The target is a bacterial hydrogenase formation chaperone of the HypC/HybG/HupF family.

Target sequence: MCLAIPMKVIEVKEETAKVECEGIIRDVNIQFLKGVKKGDYLIIHAGIAIEKLDKKEAEKTLRIIKNEIYR

Starting antibody Fv, numbered sequentially along each chain: VH: EVQLQQSGAELVKPGASVKLSCTASGFTITGFLIHWVKQRPEKGLEWIGRIRPKDGDTKYDPKFQDKATITADTSSNTAYLQLSSLTSEDTAVYYCAGKDPSNNVYWGQGTTLTVSS VL: DIQMTQSPASLSASVGETVTITCRASGNIGYFLAWYQQKQGKSPQLLVYNANSLADGVPSRFSGSGSGTQYSLKINSLQPEDFGSYYCQHTFRYPQTFGGGTKLEIK

Predicted starting complex, target first:
């Protein structure tokens, strides 16, 4: 039941990326993923990016989360 | 029951090369990053480099770039550290450490390397 | 490269005392800092990750703090098993350098 909220990559550095959701920006570790680029959507657990999501799936998930929040 | 078993102690002459091994059990190394760390008493812990066994990507501290080569063999679940052109400065204990995506760190028991003429 | 300056290099303390070990990074590393404990003759063990998160099984008398370039490991009410060496390490970028270490000895 605990699906993590997708976070959008806004900047990539060597081992880390800045990711954003709803205006909140975090630095995360991307060492476990290959080829992370600006605009990618990532699943984050305890500061580590563990999965890169398909862009359309991430946007669908974010719409669902928005609808639950603004109910 | 995640374990990293390192190869046994080595006594080698200056100028030689050595290849140290680090074999995983209880997990598949493709889910981890494998790091190598050097320890001399007067220098503490020194990060050598790491490999991502899933795709073979390596990173090194520049001061080890021409000394160390890190490889992995996923079929044997083993990472390796090769050290070349050995000198007395290479006498140390060498550790491998596996880091998983849940912030867990598992250390091998260490391998003592002695370089003596 | 980011250098980690760890202090003190050695520290003598009695059981029951509270001690603090510090690390300074030469550049901003955010929360990408870990603390390790190494008992003599043993491999290092993770104490703290992400600056202030305790690893599983680590007693609550250990705590990490700090951000940016200044970090501390605090050990409340020292126990006999706490004596040994302590290292910080940043994981912000390569090389992922360690601090010089702190040897904590019984007084």

Every structure here is computed, and each statement about binding comes from scoring those predicted interfaces rather than from measurement.

## Step 1: VL 30 and 94

VL Gly30→Thr with VL Tyr94→Pro is predicted to strengthen binding, and the pair becomes the template, the best design so far. Thr30 in CDR-L1 meets target Asp27, where glycine had no consistent contact. In CDR-L3, Pro94 stays against target Glu15 but gives up tyrosine's hydrogen bonds to Glu14 and Glu15.

Elsewhere, VH Arg50 gains a salt bridge to target Glu15 and VH Arg52 reaches target Phe32, though VH Asp57 now sits near Glu15's like charge. The new contacts may outweigh these costs, but neither mutation can be credited alone.

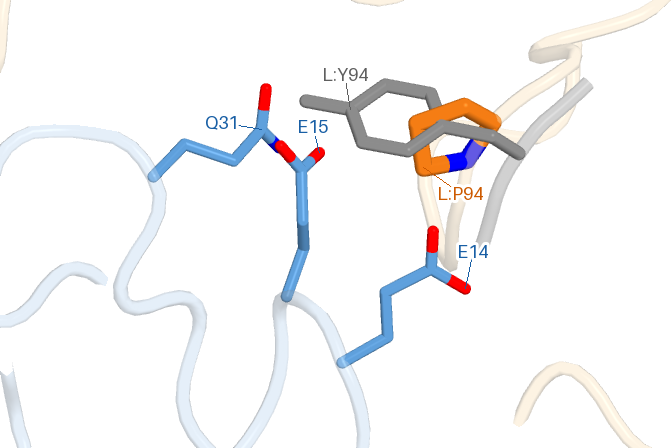
VL Tyr94→Pro near target Glu14, Glu15 and Gln31, with the old side chain gray, the new one orange and target residues blue. Each close-up shows one of several predicted models, with close polar atoms joined by dashes; the discussion ignores those that don't recur across predictions.

## Step 2: VH 103 and VL 32

Combining VH Asn103→Met and VL Phe32→Ser gives a large predicted loss. In the template, Asn103 hydrogen-bonds to the backbone of target Ala46 and lies against Ile48, while VL Phe32 covers target Thr16, Asp27, Val28 and Asn29. The variant cannot be placed reliably. Methionine lacks the amide and serine is far smaller than the ring, so either change could be responsible.

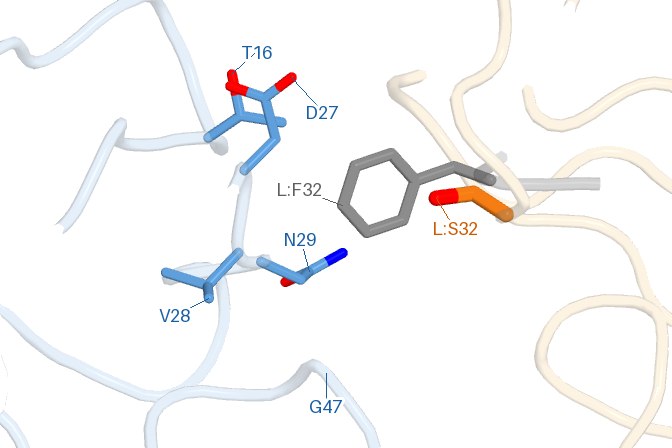
VL Phe32→Ser with target Thr16, Asp27, Val28 and Asn29.

## Step 3: VH 102

VH Ser102→Leu ranks lower than the template. This CDR-H3 serine only grazes target His45, whereas leucine rests against it. The added contact does not explain the loss, though a bulky hydrophobe may be a poor fit here.

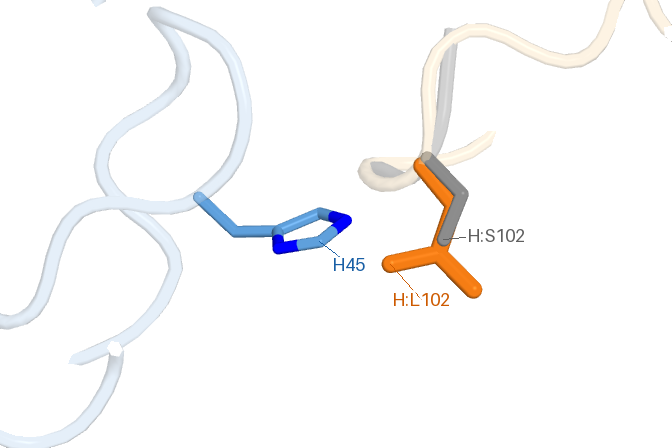
VH Ser102→Leu beside target His45.

## Step 4: VH 52 and VL 31

Predicted binding is sharply reduced by VH Arg52→Phe with VL Tyr31→Thr. Arg52 in CDR-H2 hydrogen-bonds to the backbone of target Gln31 and contacts target Phe32. Tyr31 lies against target Asp27 and bonds to its backbone. No dependable pose emerges for the variant, plausibly because phenylalanine has no side-chain donor and threonine lacks tyrosine's reach.

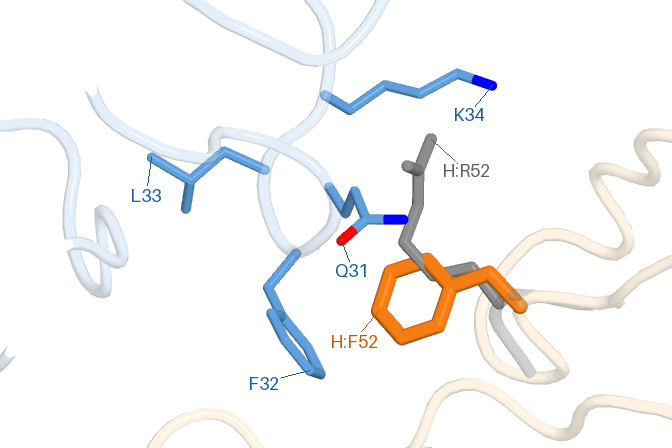
VH Arg52→Phe near target Gln31, Phe32, Leu33 and Lys34.

## Step 5: VL 94

VL Pro94→Arg brings a predicted gain and is carried forward. The contact shifts from target Glu15 to Glu14, and VH Asp57 no longer sits close to Glu15. A long, positive side chain probably suits this acidic loop, and relief of the like-charge pairing may also help.

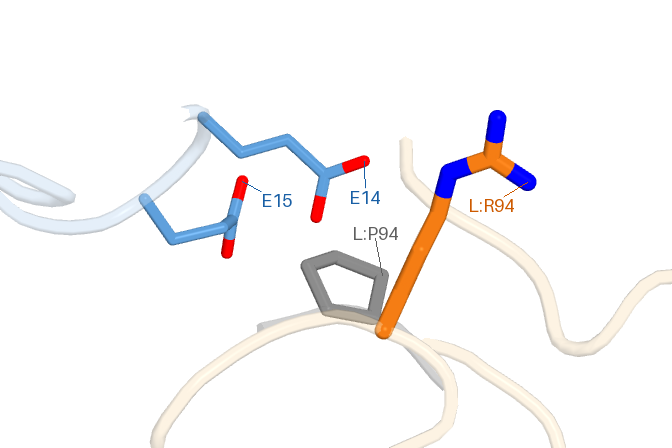
VL Pro94→Arg beside target Glu14 and Glu15.

## Step 6: VL 92

With VL Phe92→Tyr, predicted binding is essentially unchanged, so the template keeps phenylalanine. Both rings lie against target Thr16, and tyrosine adds a hydrogen bond to target Lys13. A bond to a flexible lysine may do little more than replace bonds to water.

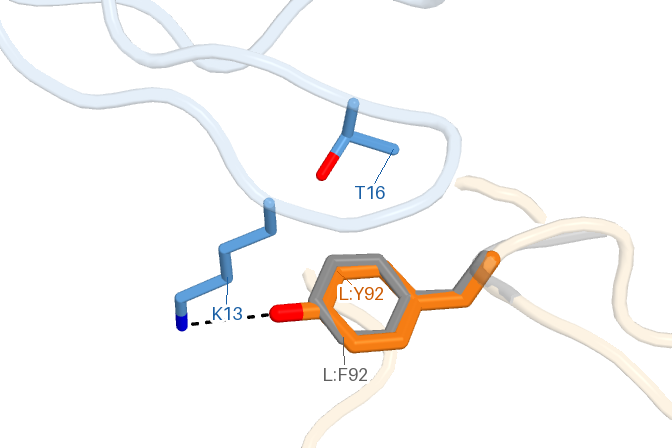
VL Phe92→Tyr with target Lys13 and Thr16.

## Step 7: VH 52 and 101

VH Arg52→His plus VH Pro101→Ile is predicted to weaken binding. Histidine loses the bond to the target Gln31 backbone and only brushes Gln31, Phe32 and Lys34. Ile101 keeps proline's contact with target Phe32 and adds Ile50.

Salt bridges appear from VH Asp55 to target Lys34 and from VL Arg94 to target Glu15, while VH Lys59 leaves Glu15. As in step 4, losing Arg52 is a plausible cause, but it is not isolated.

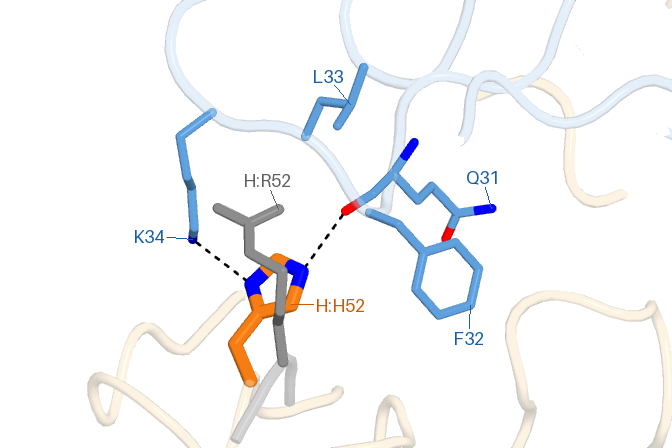
VH Arg52→His near target Gln31, Phe32 and Lys34.

## Step 8: VH 50 and 101

The pair VH Arg50→Lys and VH Pro101→Lys ranks higher and becomes the template. Lys50 preserves the salt bridge to target Glu15 and adds a hydrogen bond to Gln31. Lys101 contacts target Ile50 as well as Phe32, presumably through its hydrocarbon stem. VH Lys59 also reaches target Glu14, and the VL Thr91 backbone bonds to target Gln31.

Isoleucine reached Ile50 in step 7 too, so that contact does not guarantee a gain. The extra bonds around Gln31 may contribute, but the two mutations cannot be separated.

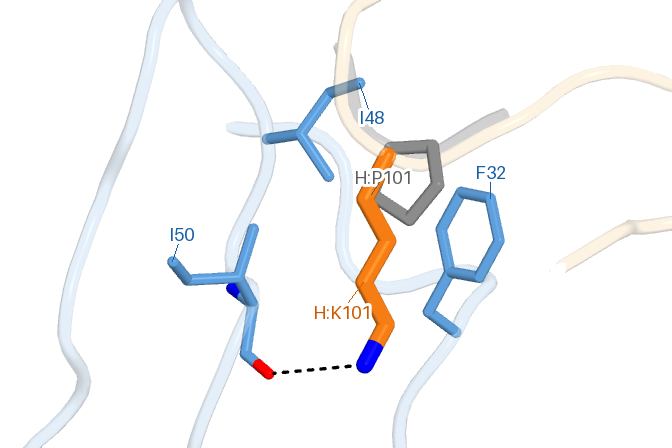
VH Pro101→Lys with target Phe32, Ile48 and Ile50.

## Step 9: VH 32 and 33

A large predicted loss follows VH Phe32→Arg with VH Leu33→Tyr, both in CDR-H1. In the template, VH Phe32 only skims the target's own Phe32, while Leu33 fits against target Gln31 and Phe32. The variant has no trustworthy pose. Tyrosine may crowd that site, or arginine's charge may be poorly accommodated.

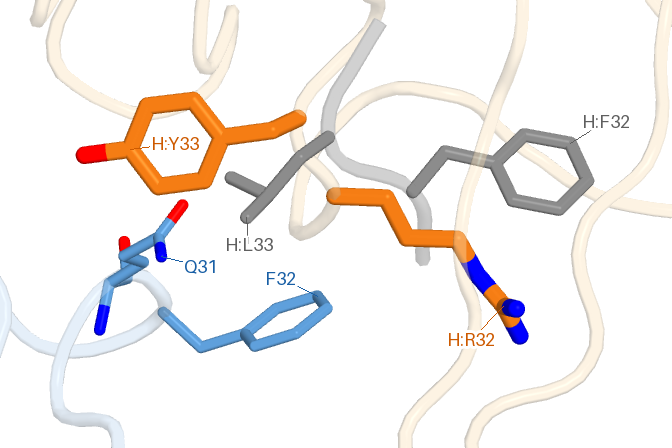
VH Leu33→Tyr and VH Phe32→Arg laid onto the earlier design's pose, with target Gln31 and Phe32.

## Step 10: VH 100 and VL 93

VH Asp100→Tyr together with VL Arg93→His ranks much lower. Asp100 lightly touches target Phe32 and Ile48, while tyrosine makes no lasting contact. His93 expands on arginine's contact with target Glu14, reaching Lys13 and Glu15 and hydrogen-bonding to Thr16 and the Glu15 backbone.

However, VH Lys59 leaves both glutamates and VH Lys101 loses target Ile50. Removing a positive charge beside the acidic loop, or disturbing CDR-H3, could outweigh histidine's new bonds.

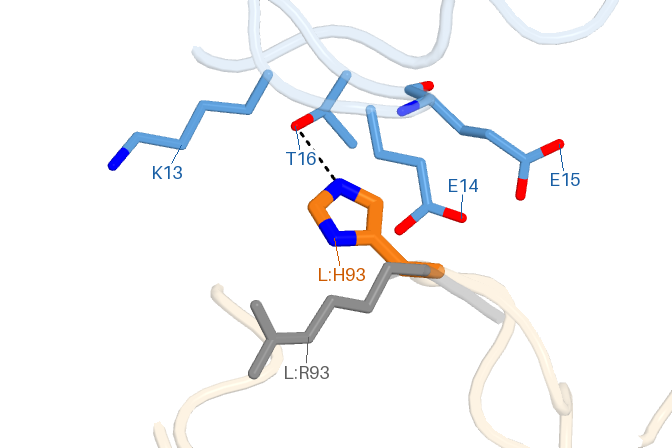
VL Arg93→His with target Lys13, Glu14, Glu15 and Thr16.

## Step 11: VL 94

VL Arg94→His reduces predicted binding. In the current template, Arg94 lies against target Glu14, forming a salt bridge and a hydrogen bond from its own backbone. Histidine keeps the contact and hydrogen bonding but not the salt bridge, and VH Lys59 leaves target Glu14 and Glu15. Since arginine also outranks proline, a long, fully charged side chain appears to suit this position.

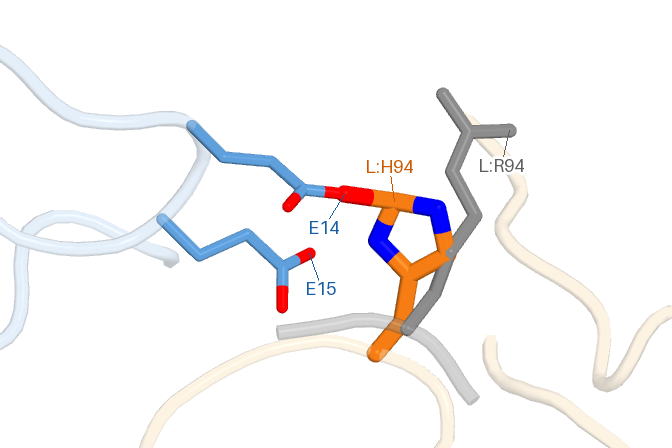
VL Arg94→His beside target Glu14 and Glu15.

## Step 12: VL 30

For VL Thr30→Tyr, the result is a predicted loss. Both residues contact target Asp27, but neighboring VL Tyr31 loses its bond to the Asp27 backbone, and VH Lys59 leaves target Glu14 and Glu15. Glu15 instead gains a salt bridge from VL Arg94 and a hydrogen bond from VL Gln96. The larger ring seems to shift the interface, and the replacement bonds apparently fail to compensate.

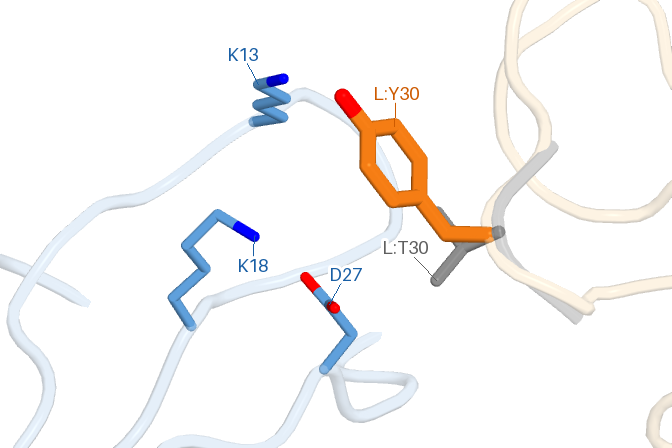
VL Thr30→Tyr near target Lys13, Lys18 and Asp27.

## Step 13: VH 102 and 103

VH Ser102→Ala and VH Asn103→Ala together are predicted to weaken binding. Position 102 stays marginal, trading a faint contact with target Ile48 for one with His45. Ala103 loses the bond to the target Ala46 backbone and only grazes Ala46 and Ile48. VH Lys59 again leaves both target glutamates. The missing amide is a likely contributor, consistent with step 2, though Asn103 is not changed alone in either.

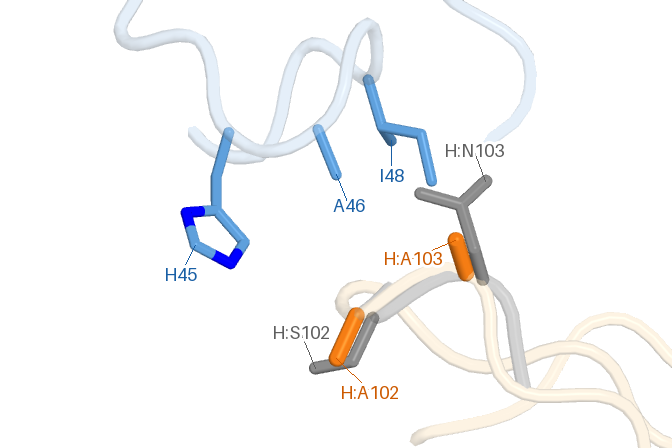
VH Asn103→Ala and VH Ser102→Ala with target His45, Ala46 and Ile48.

## Step 14: VH 32

VH Phe32→Leu leaves predicted binding about level and is not adopted. Either side chain has only glancing contact with target Phe32, so the ring appears dispensable. The VL Thr91 backbone bond to target Gln31 disappears at no evident cost.

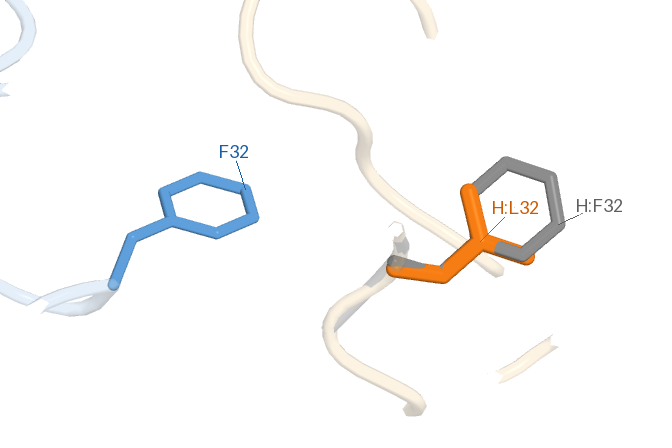
VH Phe32→Leu beside target Phe32.

## Step 15: VH 33 and VL 50

Making VH Leu33→Ile and VL Asn50→Ser lowers the ranking. Isoleucine retains the contacts with target Gln31 and Phe32, but the shorter Ser50 in CDR-L2 loses asparagine's bond to the target Ala46 backbone. VL Thr30 also leaves target Asp27, and VL Thr91 and Gln96 lose their bonds to target Gln31. The cost could come from the missing amide, from isoleucine's different branching, or from both.

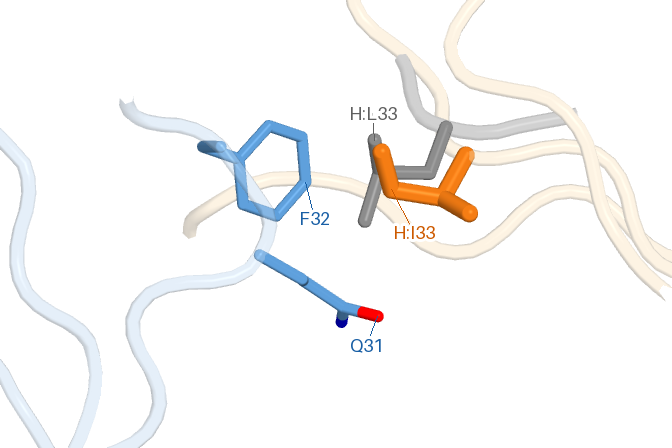
VH Leu33→Ile with target Gln31 and Phe32.

## Step 16: VH 33 and VL 31

VH Leu33→Ser with VL Tyr31→Arg is predicted to weaken binding greatly. Ser33 hydrogen-bonds to target Gln31 and still meets Phe32, but VL Thr91 and Gln96 lose their Gln31 bonds. Arg31 makes no persistent target contact, abandoning tyrosine's hold on Asp27 and its backbone. An opposite charge apparently cannot be relied on to replace a well-placed ring, although the smaller residue at VH 33 may share the blame.

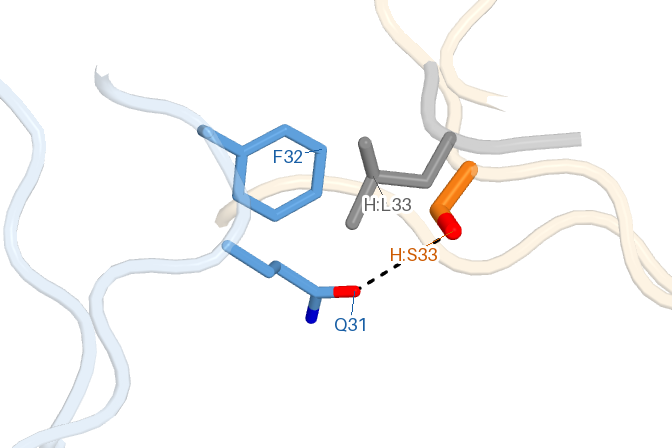
VH Leu33→Ser with target Gln31 and Phe32.

## The final design

The best design overall is the template from step 8: VH: EVQLQQSGAELVKPGASVKLSCTASGFTITGFLIHWVKQRPEKGLEWIGKIRPKDGDTKYDPKFQDKATITADTSSNTAYLQLSSLTSEDTAVYYCAGKDKSNNVYWGQGTTLTVSS VL: DIQMTQSPASLSASVGETVTITCRASGNITYFLAWYQQKQGKSPQLLVYNANSLADGVPSRFSGSGSGTQYSLKINSLQPEDFGSYYCQHTFRRPQTFGGGTKLEIK

Relative to the start, it carries VH Arg50→Lys, VH Pro101→Lys, VL Gly30→Thr and VL Tyr94→Arg. Its predicted binding is greatly improved, with moderate confidence in the modelled interface.

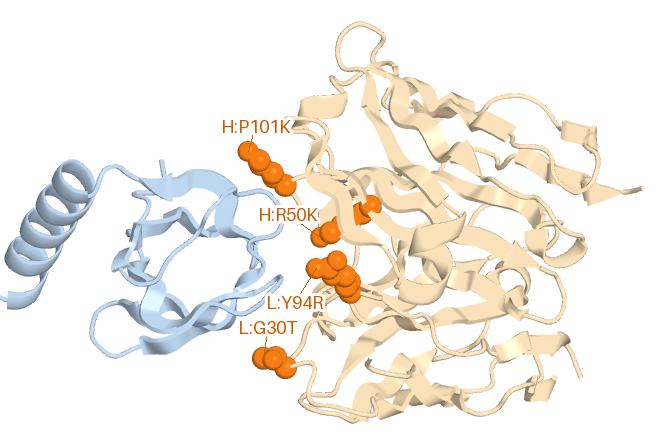
The whole final complex, with the target pale blue, the binder pale orange and side chains that differ from the start as orange spheres.

The predictions favor long, positive side chains facing target Glu14 and Glu15, supplied by VH Lys50 and Lys59 and VL Arg93 and Arg94. Along the target strands at Thr16 and Asp27 to Asn29, they favor aromatic rings at VL 31, 32 and 92, with a compact threonine at VL 30. Around target Gln31 and Phe32, the preferred set is VH Leu33 and Lys101 for packing, with VH Lys50, VH Arg52 and VL Gln96 for hydrogen bonds. The target Ala46 backbone is served by two amides, VH Asn103 and VL Asn50. Many of these preferences rest on paired mutations or modelled contacts, so the individual assignments are tentative.

The predictions disfavor bulky replacements at VL 30 or VH 102, histidine at VL 94, and combinations that remove the hydrogen bonds to the target backbone at Asp27, Gln31 or Ala46. Avoid trading those bonds for extra contacts elsewhere, since several variants gain salt bridges or hydrogen bonds and still rank lower.